The target is a bacterial protein containing an HPr domain, a fold known from the sugar phosphotransferase system.

Target sequence: MRKPSTKYCAKKTKSFKIVNNSGLHARAAAEFVKVAKKFPADIAVKKGALSVNGKSILAVLMLGAENGDTIEIEATGPKAEEALKHLEELIQAGFHE

The starting design is an 87-residue helical minibinder: SEEKHKELFRLADELSKVFGEEYFVKVAMRLGRILSLSKNPEMEKKFRKILEAMRKEFVRIHGSEEKFNEYLPKIYRFKELYKEYLQ

A model of the two together, with the target as the first chain:
């Protein structure tokens, strides 16, 4: 049986440069997770070879992306594209810092 | 290395379950600052204060100092891996 292909299994992936001076620490990590949790899609955050749960504040905090780092965000499932758009806006706004 | 990074995040998940996520997030925040900003002698002193707080919290939750001592190697390994990761 061939592997089925469905639209609700589609992954949406985009890379973002961290622009705020403090990077993805304490408050920024909390803001990221707050936005990510608004969407039903699974959210993964990647830095180098690491992929962590974007809805886990511990994992996002410990990932420790700094100003100038590039992270990759992968959203899978319902409203994945909308989730990426909101996270992009937050990141490009420097987590409002 | 990739293997050490994966070990770090596995240890974080395990310790988070042992101490409770809310408390362990605070530990990780404080430790991350210390490991990033402090020179070794000052960092070690500050880590010991965090470790003592962790011991008290573990005993409050689980009632056993002996059981806490069994986690000490994992806590020290977590600290060393996190220090390396942040550099």
């Amino acid at each position: 049986m061939r592997k089925p292909s469905t639209k609700y299994c589609a992954k949406k992936t985009k890379s973002f440069k961290i622009v705020n001076n403090s990077g993805l620490h304490a408050r920024a990590a909390a803001e990221f997770v707050k936005v990510a949790k608004k969407f039903p899609a699974d959210i993964a955050v990647k830095k180098g070879a690491l992929s962590v749960n974007g809805k886990s504040i511990l994992a996002v905090l410990m990932l420790g992306a700094e100003n100038g780092d590039t992270i990759e965000i992968e959203a899978t499932g319902p409203k994945a594209e909308e989730a990426l758009k909101h996270l992009e806006e937050l990141i490009q706004a420097g987590f409002h810092e | 290395s990739e293997e050490k990074h994966k070990e770090l995040f596995r240890l974080a998940d395990e310790l988070s379950k042992v101490f409770g996520e809310e408390y362990f997030v605070k530990v990780a925040m404080r430790l991350g600052r210390i490991l990033s900003l402090s020179k070794n002698p000052e960092m070690e002193k500050k880590f010991r204060k965090i470790l003592e707080a962790m011991r008290k919290e573990f005993v409050r939750i689980h009632g056993s100092e002996e059981k806490f001592n069994e986690y000490l190697p994992k806590i020290y390994r977590f600290k060393e891996l996190y220090k390396e990761y942040l550099q």

The site comprises the target's helical residues I57, L58, A59, L61, M62 and L63, strand residues K47, L50 and V52, and loop residues A49 and S56. Nothing here was measured: all structures and outcomes are computed predictions. Each round makes substitutions in the current lead, initially the starting design, and is compared with it.

Binder F9, in helix 1, packs against target L50, V52, A59 and M62, while Y82, in helix 4, meets M62. Does the F9I/Y82V variant gain or lose predicted affinity?

It loses a great deal, and no reliable pose emerges. Two smaller, branched side chains probably cannot cover the hydrophobic surface that the rings did.

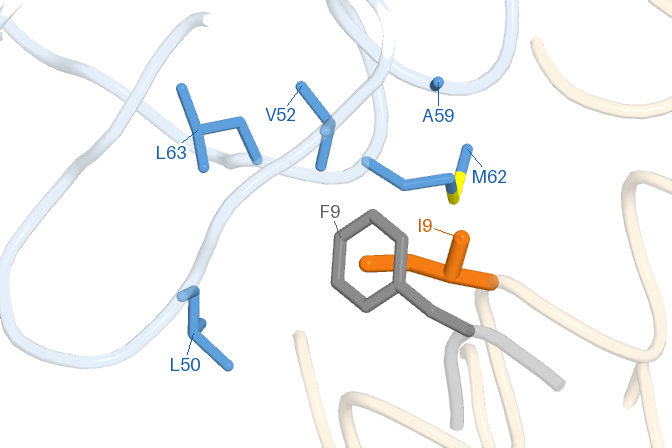
F9I beside target L50, V52, A59, M62 and L63, with the old side chain gray, the new one orange and target residues blue. The close-ups each come from a single predicted structure, whose polar contacts are dashed; the text counts only contacts that most of the models share.

Binder E21, in helix 2, grazes target S56. Is the E21D variant predicted to be a stronger binder?

No, a weaker one, with an uncertain pose. Aspartate keeps the charge but is one carbon shorter, so reach may matter here.

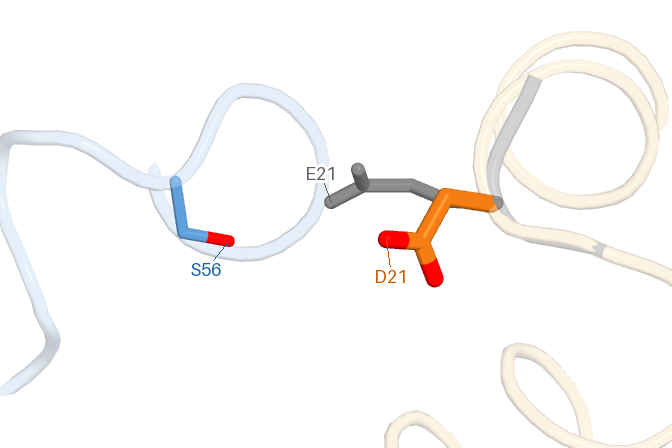
E21D, laid onto the earlier pose, near target S56.

In helix 1, binder E2 brushes target A49 and S16 brushes L58. Binder Y85, in helix 4, packs on target L50 and L63 and hydrogen-bonds to the L63 backbone. Should E2W, S16M and Y85W give the target a stronger partner?

No, a far weaker one is predicted, with no dependable placement. Tryptophan lacks tyrosine's hydroxyl, the likely hydrogen-bonding group, but any of the three could be responsible.

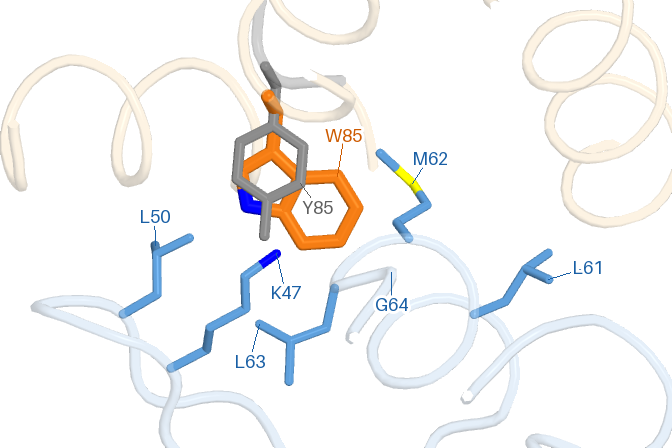
Y85W, laid onto the earlier pose, among target K47, L50, M62 and L63.

Y82L and Y85W replace the binder tyrosines that meet target M62 and the L50/L63 pair, respectively. Is this variant expected to bind less or more avidly?

Much less avidly, and its pose is unresolved. Y85W recurs, which casts suspicion on it, although losing the ring against M62 could also be costly.

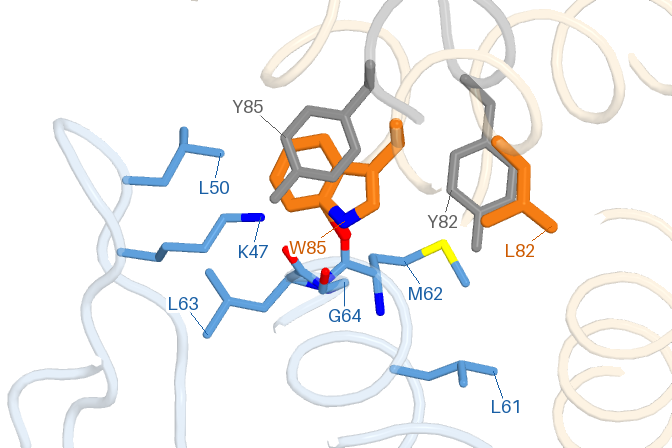
Y85W and Y82L near target L50, M62 and L63.

Binder A28, in helix 2, only just reaches target L58, L61 and M62. Would A28V hurt the binder's modelled grip?

No, it improves it, and this variant becomes the current lead. Valine packs against all three residues, its two extra methyl groups apparently filling space that alanine left empty.

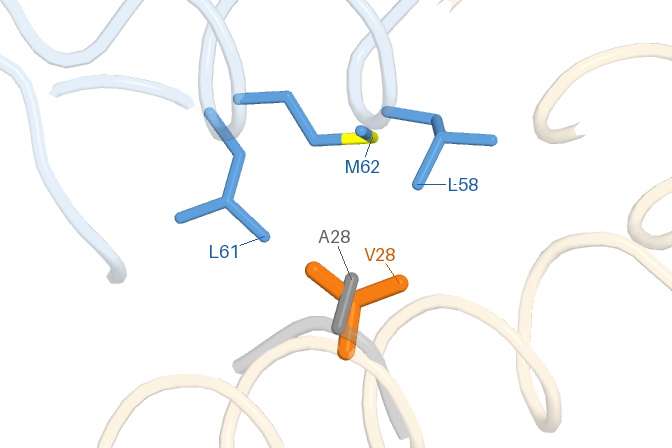
A28V facing target L58, L61 and M62.

Binder K6, in helix 1, has no steady contact, F9 covers target L50, V52, A59 and M62, and Y85 meets L50 and the L63 backbone. With K6E, F9L and Y85L, does predicted affinity rise or fall?

It falls. Binder E6 grazes target L50, L9 keeps only M62, and L85 packs on M62 and G64 without the hydrogen bond. Binder H5 gains contacts with target L63 and the M62 backbone, but V28 loses L61 and M62, and M29 loses L61. The leucines seem to let the binder shift at helix 2's expense.

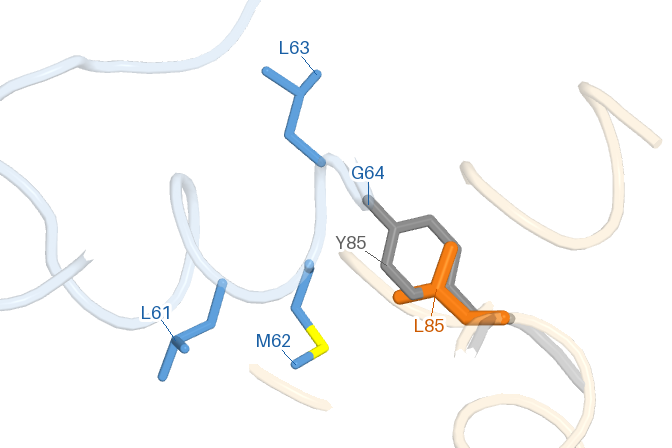
Y85L near target L61, M62, L63 and G64, with the old binder laid onto the new pose.

Binder F78, in helix 4, rests against target M62. Does F78N make a stronger binder in the prediction?

No, a much weaker one, lacking a credible pose. Small, polar asparagine is probably a poor replacement for a ring against methionine, and may also unsettle the binder's own packing.

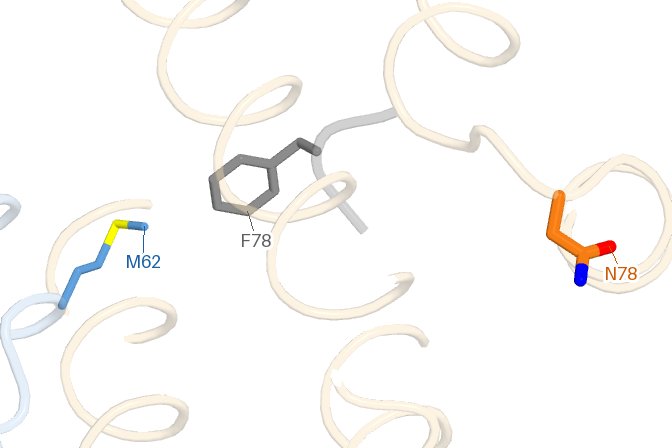
F78N, laid onto the earlier pose, beside target M62.

Binder V28 packs on target L58, L61 and M62, whereas the binder's own I61, in helix 3, makes no steady contact. Do V28A and I61K offer the target a stronger partner?

No, the computed partner is weaker. Binder A28 merely brushes target L58 and M62, and K61 makes no steady contact either. Lost valine packing is the likely cause, though lysine may contribute.

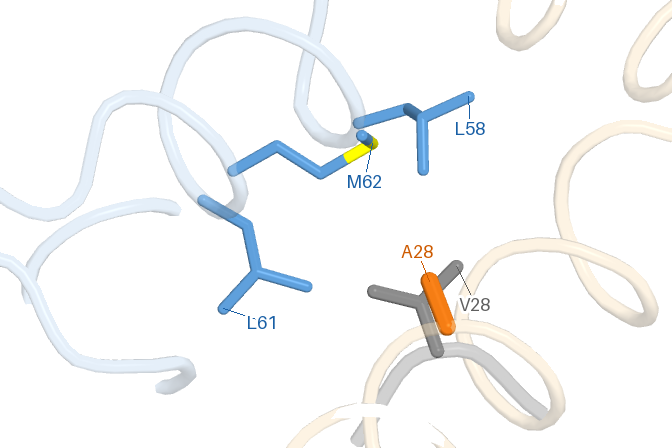
V28A facing target L58, L61 and M62.

Binder V25, in helix 2, lies against target I57 and L58, and Y85 meets L50 and the L63 backbone. Will the V25A/Y85I variant be predicted to bind less or more avidly?

Far less avidly, with no trustworthy pose. Both side chains shrink, and isoleucine's cannot hydrogen-bond, so two parts of the interface may suffer together.

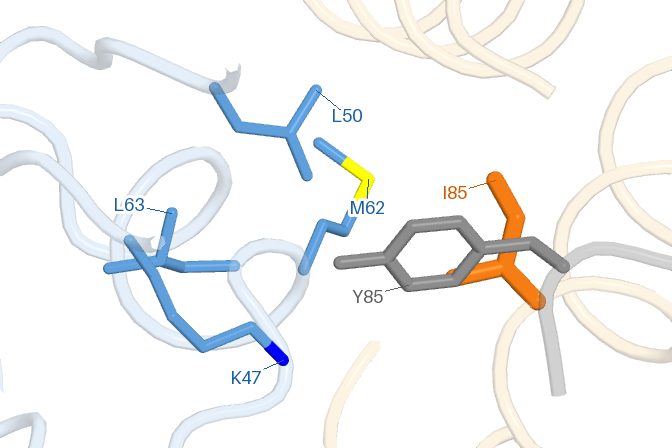
Y85I among target K47, L50, M62 and L63.

Binder F9 spans target L50, V52, A59 and M62, and V25 touches I57 and L58. Would F9I with V25I hurt the predicted grip?

Yes, severely, leaving the pose in doubt. Both F9I variants fare badly, suggesting that isoleucine cannot stand in for the ring, though neither isolates it.

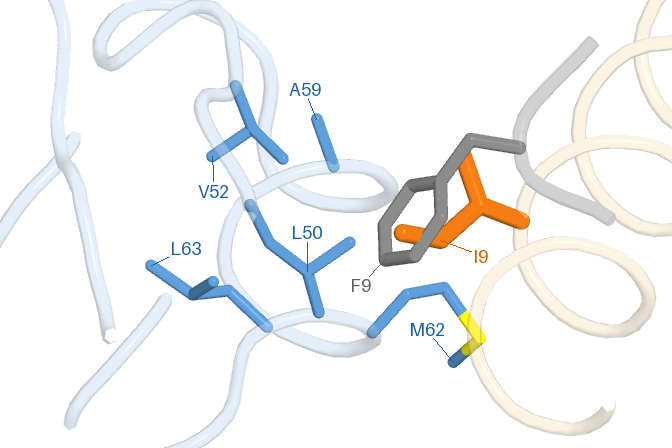
F9I beside target L50, V52, A59, M62 and L63.

Binder E2, at the start of helix 1, has no steady contact in the current lead. Does E2L gain or lose modelled affinity?

It gains, and the substitution is kept. Leucine packs on target A49, whose methyl group presumably suits a nonpolar neighbour better than a carboxylate.

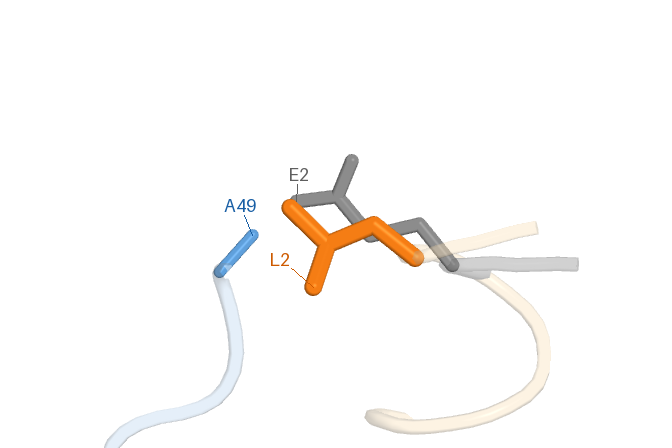
E2L next to target A49.

Binder H5, in helix 1, skims target L50, E21 now packs on I57, and Y82 meets M62. Is the H5L/E21D/Y82F variant expected to be a stronger binder?

No, it is far weaker and cannot be placed reliably. E21D was already unfavourable alone, so little can be concluded about the other two.

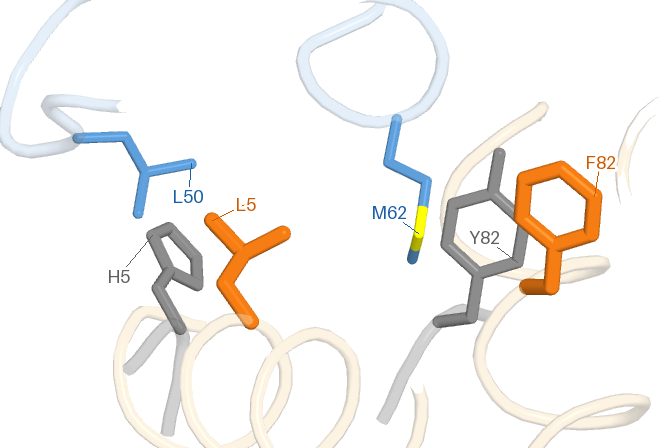
Y82F and H5L near target M62 and L50.

Binder H5 lightly touches target L50, and M29, in helix 2, packs on target A26 and L61. Could H5A and M29L give the target a stronger partner?

Yes, the prediction is stronger, and both are carried forward. Binder A5 packs on L50, while L29 keeps methionine's partners. A small side chain may let helix 1 settle closer, but the credit cannot be divided.

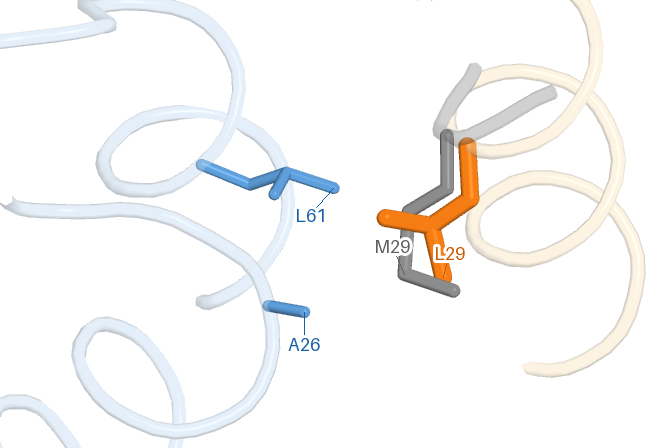
M29L beside target A26 and L61.

Binder F9 covers target L50, V52, A59 and M62, E21 touches I57, and V25 touches L58. With F9W, E21I and V25D, is modelled binding less or more avid?

Much less avid, with no convincing pose. Aspartate would put a charge against leucine, isoleucine removes the carboxylate at 21, and tryptophan may be too bulky. Any of these could matter.

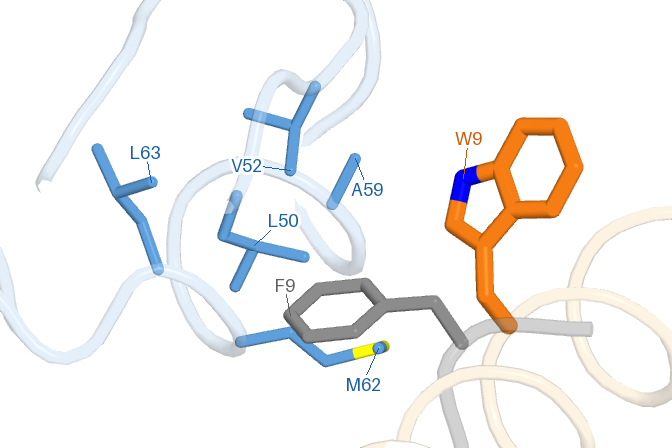
F9W among target L50, V52, A59, M62 and L63.

Binder F24, in helix 2, packs on target L58. Neither its neighbour Y23 nor binder E57, in helix 3, contacts the target steadily. Would Y23F, F24M and E57N hurt the computed grip?

No, they improve it, and all three join the current lead. Binder M24 still meets L58, and F23 and N57 remain without steady contacts. Elsewhere, binder F9 gains target L63, and E21 hydrogen-bonds to S56 and the I57 backbone. Flexible methionine may allow closer seating, but no substitution is isolated.

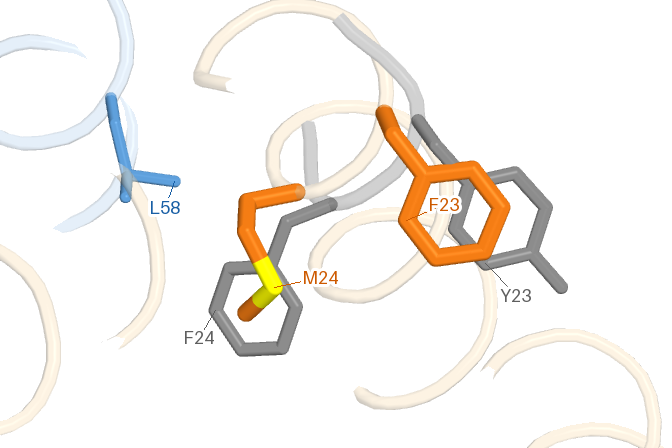
F24M and Y23F, with target L58.

Binder F9 now spans target L50, V52, A59, M62 and L63, V28 meets L58 and M62, and Y82 meets M62. Do F9L, V28A and Y82F gain or lose predicted affinity?

They lose heavily. Binder L9 retains only target V52 and M62, and A28 just grazes L58, though F82 keeps M62. Binder A12 trades M62 for L58, M24 loses L58, and Y85 loses its packing on L63. Shrinking positions 9 and 28 probably loosens the whole fit.

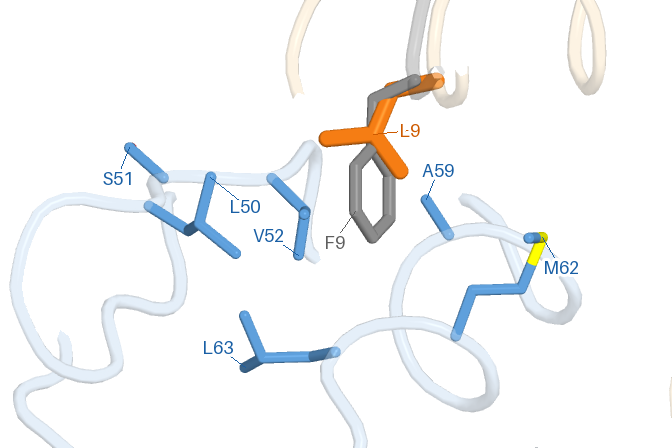
F9L near target L50, V52, A59, M62 and L63.

Binder L8, in helix 1, packs on target M62, beside F9 and its broad patch from L50 to L63. Is the L8I/F9W variant predicted to be a stronger binder?

No, it is far weaker, and its pose is unsettled. Tryptophan may overfill a space suited to phenylalanine, although isoleucine's branching near the backbone could also disturb helix 1.

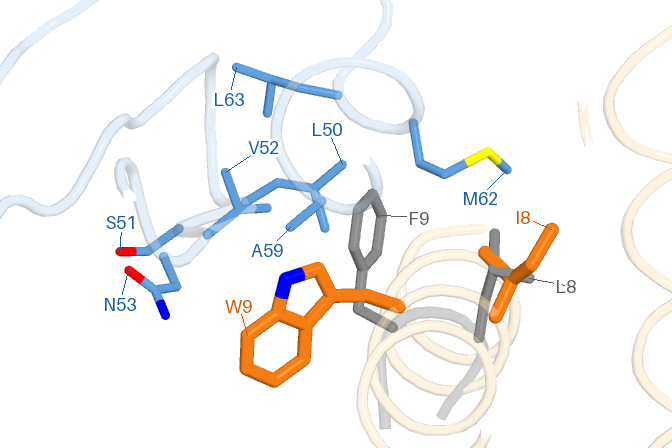
F9W and L8I near target L50, V52, A59, M62 and L63.

The best design overall carries E2L, H5A, Y23F, F24M, A28V, M29L and E57N. It is predicted to bind far better than the start, with a confidently modelled interface.

Final sequence: SLEKAKELFRLADELSKVFGEEFMVKVVLRLGRILSLSKNPEMEKKFRKILEAMRKNFVRIHGSEEKFNEYLPKIYRFKELYKEYLQ

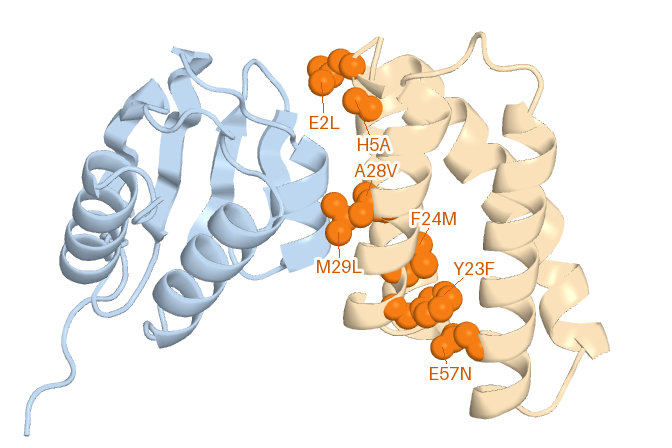
The final complex, with the target pale blue, the binder pale orange and side chains that differ from the start as orange spheres.

The predictions favour a close-fitting hydrophobic surface around target M62, supplied by binder L8, F9, A12, V28, F78 and Y82. Phenylalanine at 9 reaches across much of the site, and tyrosine at 85 combines packing with a hydrogen bond to the target's L63 backbone. Every variant replacing F9, Y82 or Y85 fares worse, although always with other substitutions present.

Along target I57, L58 and L61, the favoured binder residues are medium-sized and nonpolar: M24, V25, V28 and L29. Leucine at 2 and alanine at 5 cover target A49 and L50. Glutamate at 21 provides a polar anchor, finally hydrogen-bonding to target S56 and the backbone of I57 and L58.

The clearest things to avoid are shortening E21, putting a small polar residue at 78, and leaving position 28 underfilled. Smaller aliphatic residues or tryptophan at 9 and 85, and a charge at 25, also look unfavourable, on less direct evidence.